Engineer: What is the target, and where does the binder sit on it?

Analyst: It is a bacterial 4Fe-4S dicluster domain-containing protein, possibly just one domain of it. The site is a largely hydrophobic patch spread over helices and neighbouring loops. All structures and binding effects here are computed predictions, and none is an experimental measurement.

Engineer: The target sequence is: MDRSTEPDAPKKTPATIAIREEWCKGCEFCVTYCPREVLAMQGSLAVAVKPEQCTRCQICVWICPDFAIKVT

The starting binder, a nanobody numbered sequentially along its chain, is: QVQLVESGGGLVQAGGSLRLSCAASRRDDNLILMAWFRQAPGKEREFVAKIIVKPGVTTYGDSVKGRFTISRDNAEYLVYLQMDSLKPEDTAVYYCAALYREYDGGYRYYFKYWGQGTQVTVSS

How do they meet?

Analyst: The binder's CDR1 and CDR2 loops cover target F29, Y33, I59, I63 and P65, while framework and loop residues gather around target W62 and F67. Each round changes the best binder so far, called the template, and is judged against it.

Engineer: We begin with K50→M in CDR2. The lysine hydrogen-bonds to the backbone of target W62 and C64 and lies against W62 and F67. What happens?

Analyst: The change is predicted to be deleterious, and no reliable pose emerges. Methionine keeps a long, greasy chain but lacks the amino group, so losing those hydrogen bonds is a plausible cause.

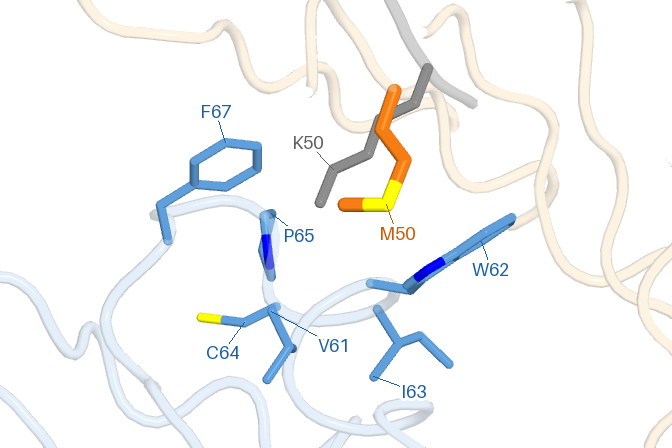
K50→M near target W62, C64 and F67, with the old side chain gray, the new one orange and target residues blue. Here and below, any dashes link polar atoms that lie close in one sampled model; only those that persist from model to model count as bonds in the text.

Engineer: What about P55→Y + R108→Y + F111→D? In CDR2, P55 rests on target F29. In CDR3, R108 has no stable partner and F111 meets target W62.

Analyst: The set is predicted to be neutral, though the pose moves. Y55 still meets F29, Y108 grazes target P35, and D111 leaves W62, as do binder F37 and F47. New contacts from binder A97 to W62 and Y110 to target Y33 may compensate.

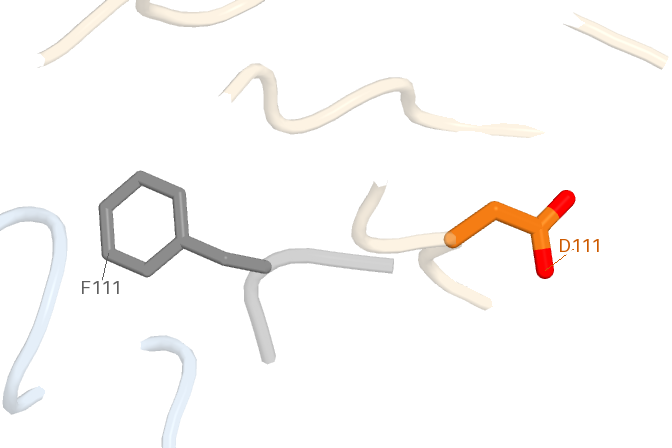
F111→D, with the old binder laid onto the new pose and no target residue close enough to draw.

Engineer: Take D29→S + L99→I + Y110→V. D29 in CDR1 makes no steady contact, while CDR3's L99 and Y110 only brush target W62 and C57, respectively.

Analyst: The modelled interface improves, and this becomes the template. I99 now packs against W62, V110 against target Q58 and I59, and binder Y107 reaches target T55. S29 stays unengaged, and binder L33 loses W62. Compact, branched side chains may fit this surface better, though no single change can be credited.

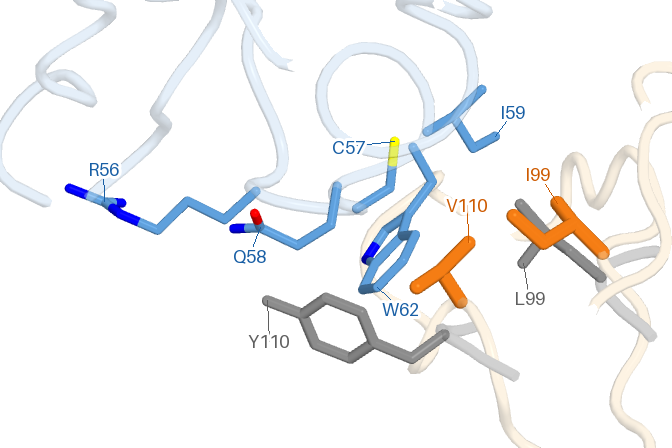
Y110→V and L99→I beside target C57, Q58, I59 and W62.

Engineer: How does L33→F fare? This CDR1 leucine sits against target I63.

Analyst: It comes out far behind in the prediction, without a dependable pose. The space beside I63 is probably too tight for a rigid ring.

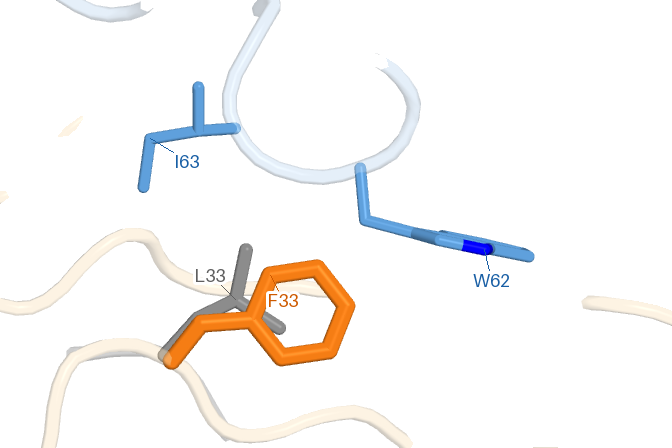
L33→F overlaid on the template's pose, near target W62 and I63.

Engineer: Consider I32→L + R101→K + G105→V + G106→H. CDR1's I32 contacts target Y33 and I63. In CDR3, R101 lies on target Y33, G105 has no steady partner, and G106 skims target C57.

Analyst: The prediction is essentially level. L32 keeps only Y33, K101 hardly reaches it, and H106 is unengaged. V105 gains target P35 and a backbone hydrogen bond to target T55. Binder L33 regains W62, while Y107 loses T55. Gains and losses appear to cancel.

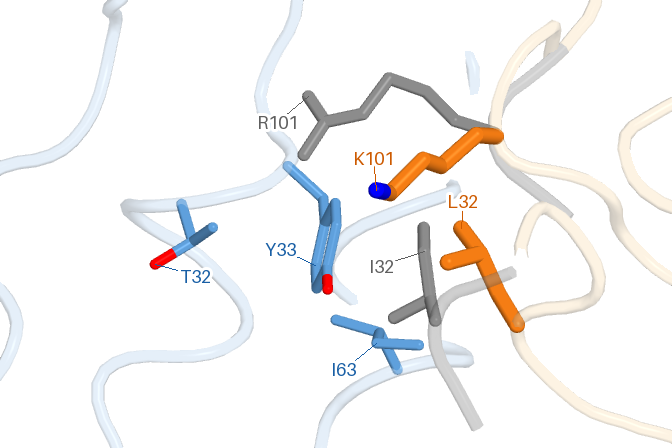
I32→L and R101→K beside target T32, Y33 and I63.

Engineer: And I32→Y + K50→V + T59→V? I32 contacts target Y33 and I63. K50 hydrogen-bonds to the target backbone at W62 and C64, and CDR2's T59 does so at P65. Both touch target F67.

Analyst: The modelled interface deteriorates sharply, leaving no trustworthy pose. The valines cannot make side-chain hydrogen bonds, and tyrosine may crowd position 32. Any or all could be responsible.

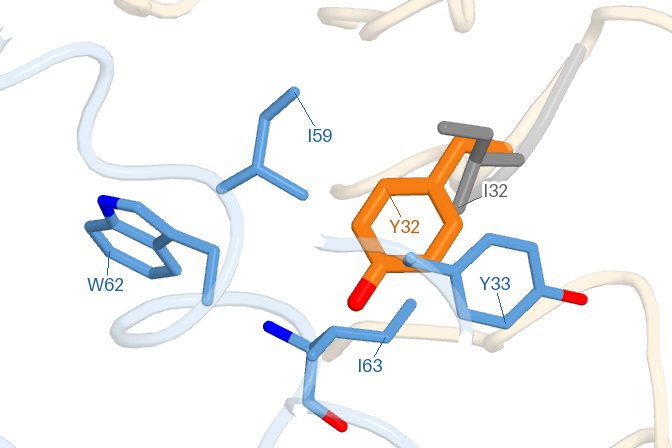
I32→Y overlaid on the template's pose, near target Y33, I59, W62 and I63.

Engineer: Next is L33→M + K50→L + G106→Y. L33 touches target I63, K50 bonds to the backbone of target W62 and C64 and touches F67, and G106 brushes target C57.

Analyst: This is predicted to be neutral, with a shifted pose. M33 spans target Y33 and I63, L50 packs on W62, and Y106 grazes target P35. Binder T59 moves its hydrogen bond from the backbone of P65 to that of W62. So lysine is replaceable in this combination, perhaps because the rearrangement makes up for its bonds. The template stays.

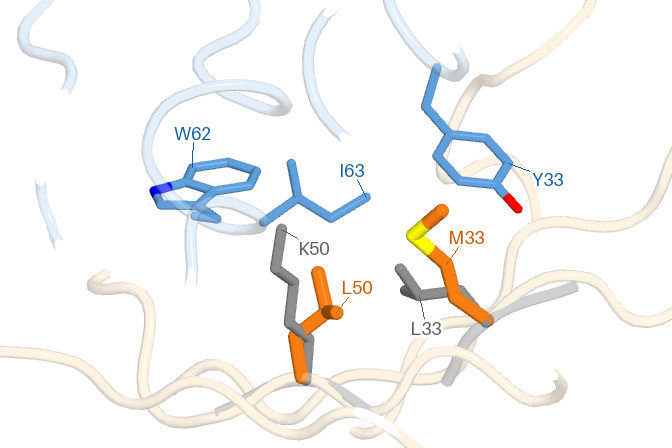
K50→L and L33→M near target Y33, W62 and I63, with the old binder laid onto the new pose.

Engineer: What does P55→D do alone? The proline rests on target F29.

Analyst: It is predicted to be beneficial and enters the template. D55 keeps F29 and adds a hydrogen bond to target Y33, while binder I52 trades target P65 for Y33. The gain plausibly comes from engaging that tyrosine, whose hydroxyl can donate to a carboxylate.

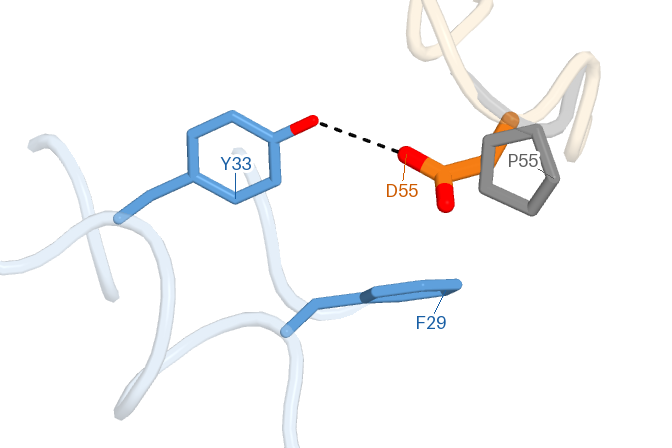
P55→D near target F29 and Y33, with the old binder laid onto the new pose.

Engineer: In CDR3, take Y107→L + R108→Y + V110→Q. Here Y107 lies on target P35, R108 skims target P7, and V110 contacts target Q58 and W62.

Analyst: The variant comes out neither ahead nor behind in the prediction. The pose shifts, L107 settles on target T55, and binder L33 picks up W62. Y108 only grazes target C57, and Q110 only grazes C57, Q58 and W62. The new packing may offset the looser fit at 110.

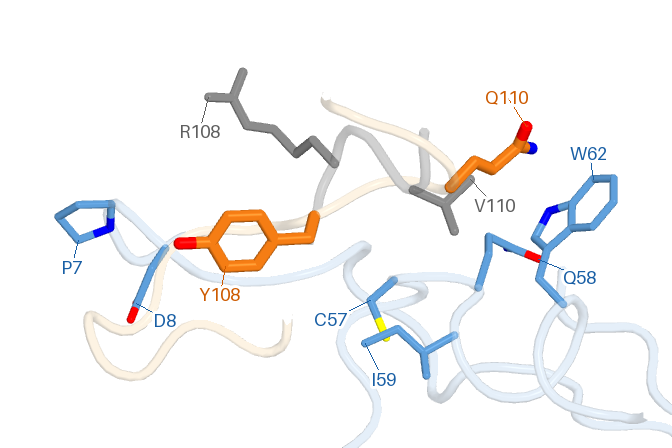
V110→Q and R108→Y near target P7, C57, Q58 and W62.

Engineer: What of M34→D + I52→E + Y107→R? M34 in CDR1 has no stable target contact, I52 in CDR2 nestles among target F29, Y33 and I63, and Y107 touches target P35.

Analyst: They are predicted to be strongly deleterious, and no pose is convincing. Glutamate puts charge into a hydrophobic cluster, and position 34 usually points into a nanobody's core, where aspartate could disturb folding. This round cannot separate those effects from the arginine's.

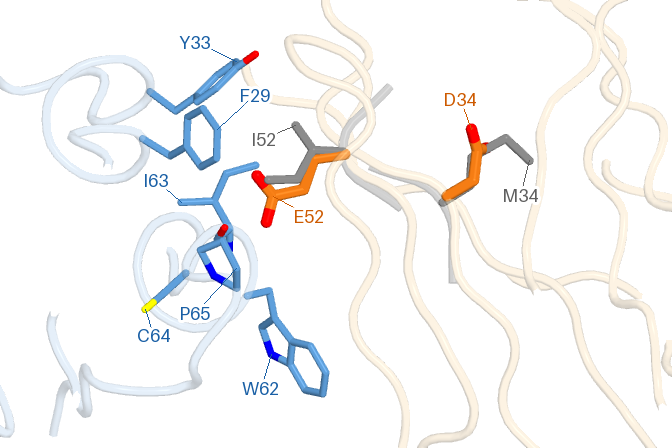
I52→E and M34→D overlaid on the template's pose, near target F29, Y33, W62 and I63.

Engineer: Suppose the only change is I52→P, at that same contact with target F29, Y33 and I63.

Analyst: The design falls far behind in the prediction, with no reliable placement. Proline is nonpolar, but it restricts the backbone and lacks an amide hydrogen, so it may distort CDR2.

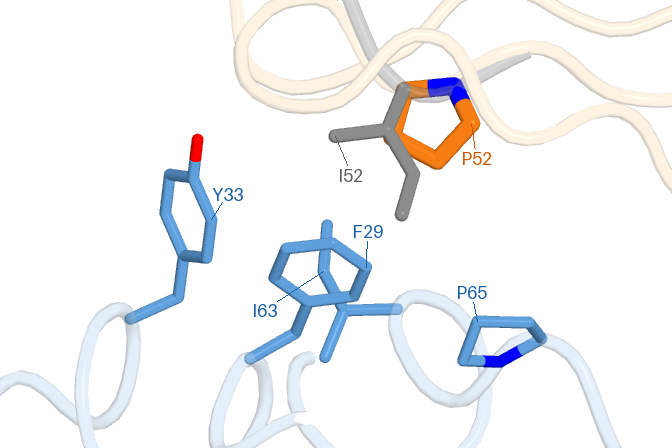
I52→P overlaid on the template's pose, near target F29, Y33, I63 and P65.

Engineer: Now I52→D + I99→F + Y107→D + F111→Y. I52 meets target F29, Y33 and I63, Y107 meets target P35, and I99 and F111 both lie against target W62.

Analyst: The modelled interface deteriorates severely, and the pose is unresolved. Charges replace packing residues while the side chains around W62 grow, so poor burial and crowding are both candidates.

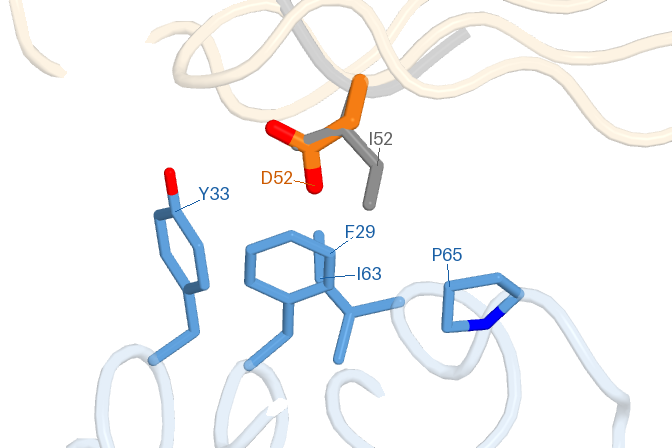
I52→D overlaid on the template's pose, near target F29, Y33, I63 and P65.

Engineer: How about Y107→R by itself, replacing the ring on target P35?

Analyst: That is predicted to be highly deleterious, again without a credible pose. Arginine alone could therefore account for the earlier combination containing it. Since leucine was tolerated here alongside other changes, the position seems to favor hydrophobic packing over charge.

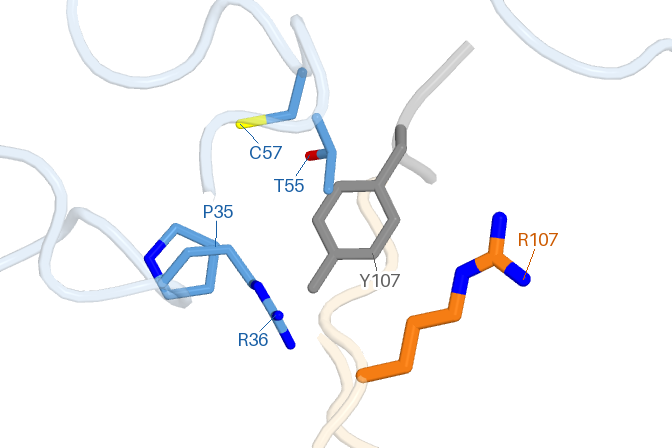
Y107→R overlaid on the template's pose, near target P35, R36, T55 and C57.

Engineer: Then Y109→H, at a CDR3 position with no steady target contact?

Analyst: It comes out ahead in the prediction and joins the template. H109 has no steady partner either, so the contacts do not explain the gain.

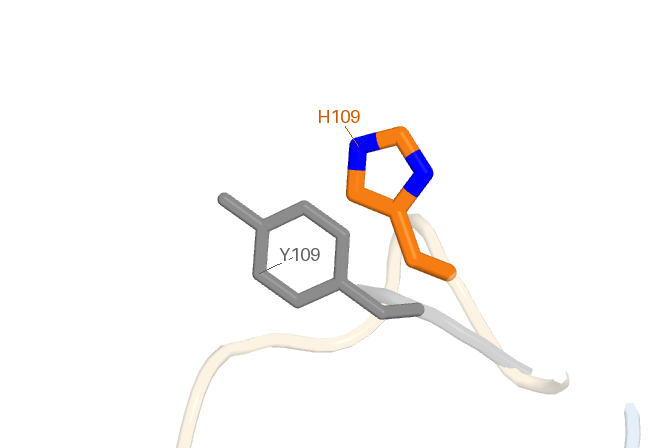
Y109→H, with no target residue close enough to draw.

Engineer: Take D55→Y + R101→T + Y107→F + R108→Y. D55 touches target F29 and hydrogen-bonds to target Y33, which R101 also contacts. Y107 now lies on target T55 and C57, and R108 is unengaged.

Analyst: Together they are predicted to be beneficial, and all carry forward. Y55 packs against both F29 and Y33, Y108 gains target I59, F107 keeps T55, and T101 lets go of the target. Added aromatic packing may outweigh the lost hydrogen bond. Y55 and Y108 both appeared in neutral sets earlier, so context seems to matter.

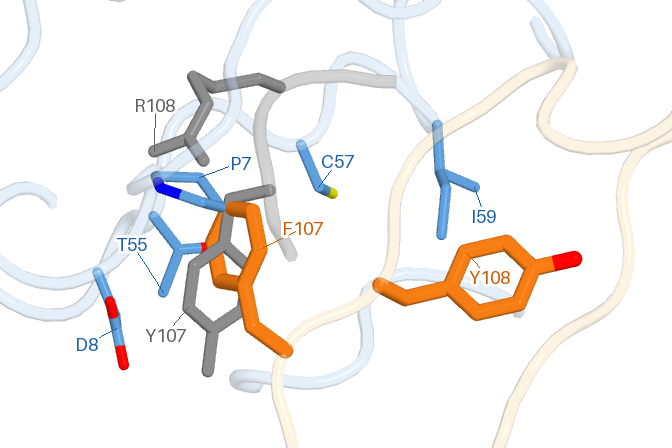
Y107→F and R108→Y near target T55, C57 and I59, with the old binder laid onto the new pose.

Engineer: What about H109→F, where the histidine still lacks a stable partner?

Analyst: The modelled interface is about unchanged, so histidine stays. F109 finds no steady contact either. Why histidine beat tyrosine yet only matches phenylalanine remains unclear.

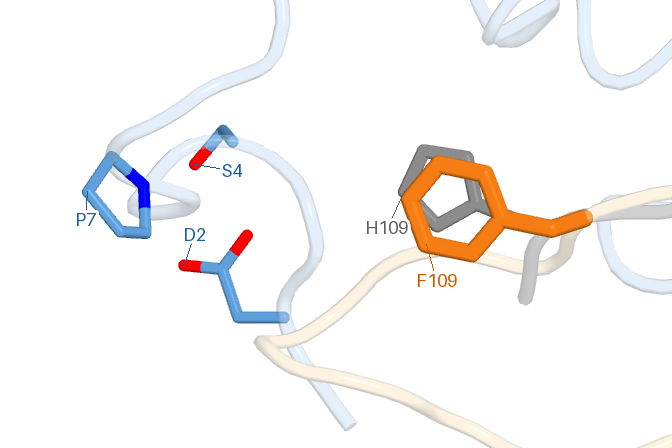
H109→F near target D2, S4 and P7.

Engineer: And I52→T? The isoleucine currently contacts target F29 and I63.

Analyst: The swap is predicted to be neutral, and the template keeps isoleucine. T52 holds both contacts. Threonine is uncharged and shares isoleucine's branching near the backbone, which may explain why it fits where proline does not.

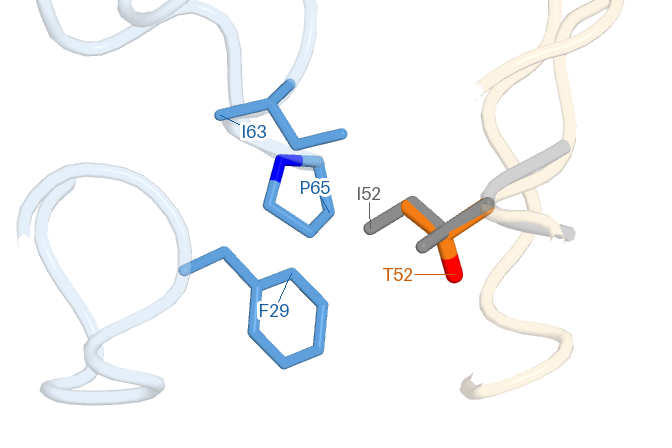
I52→T beside target F29, I63 and P65.

Engineer: Consider I32→K + K50→T + Y55→G + Y108→N. I32 contacts target Y33 and I63, and K50 bonds to the backbone of target W62 and C64. Y55 covers target F29 and Y33, and Y108 lies on target I59.

Analyst: This comes out far behind in the prediction, with no dependable pose. It removes aromatic packing, shortens the hydrogen-bond donor at 50 and puts charge on a hydrophobic patch. Their separate costs are unknown.

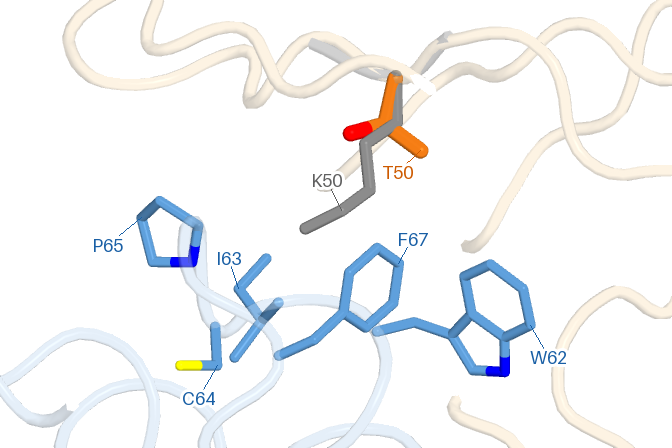
K50→T overlaid on the template's pose, near target W62, C64 and F67.

Engineer: Which design is best overall?

Analyst: The template carrying D29→S + P55→Y + L99→I + R101→T + Y107→F + R108→Y + Y109→H + Y110→V. It comes out far ahead of the start in the prediction, with a confidently modelled interface. Its sequence is: QVQLVESGGGLVQAGGSLRLSCAASRRDSNLILMAWFRQAPGKEREFVAKIIVKYGVTTYGDSVKGRFTISRDNAEYLVYLQMDSLKPEDTAVYYCAAIYTEYDGGFYHVFKYWGQGTQVTVSS

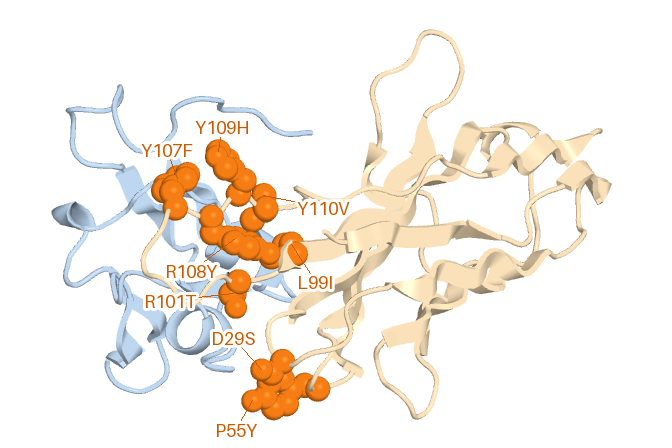
The whole final complex, with the target pale blue, the binder pale orange and side chains that differ from the start as orange spheres.

Engineer: So what does this target want from a binder?

Analyst: The predictions favor hydrophobic cover around target W62, supplied by binder F37, F47, I99, V110 and F111. Beside it, binder K50 and T59 hydrogen-bond to the target backbone at W62, C64 and P65. Replacing the lysine was tolerated only in a combination that shifted the pose.

Target F29, Y33 and I63 suit aliphatic side chains at binder 32 and 33, isoleucine or threonine at 52, and tyrosine or aspartate at 55. In CDR3, the predictions favor a hydrophobic residue at 107 against target T55, and the best design adds a tyrosine at 108 against target I59.

They argue against phenylalanine at binder 33, proline at 52 and arginine at 107. Acidic residues at 52 or 107, and tyrosine or lysine at 32, also look risky, though that evidence comes only from combined changes.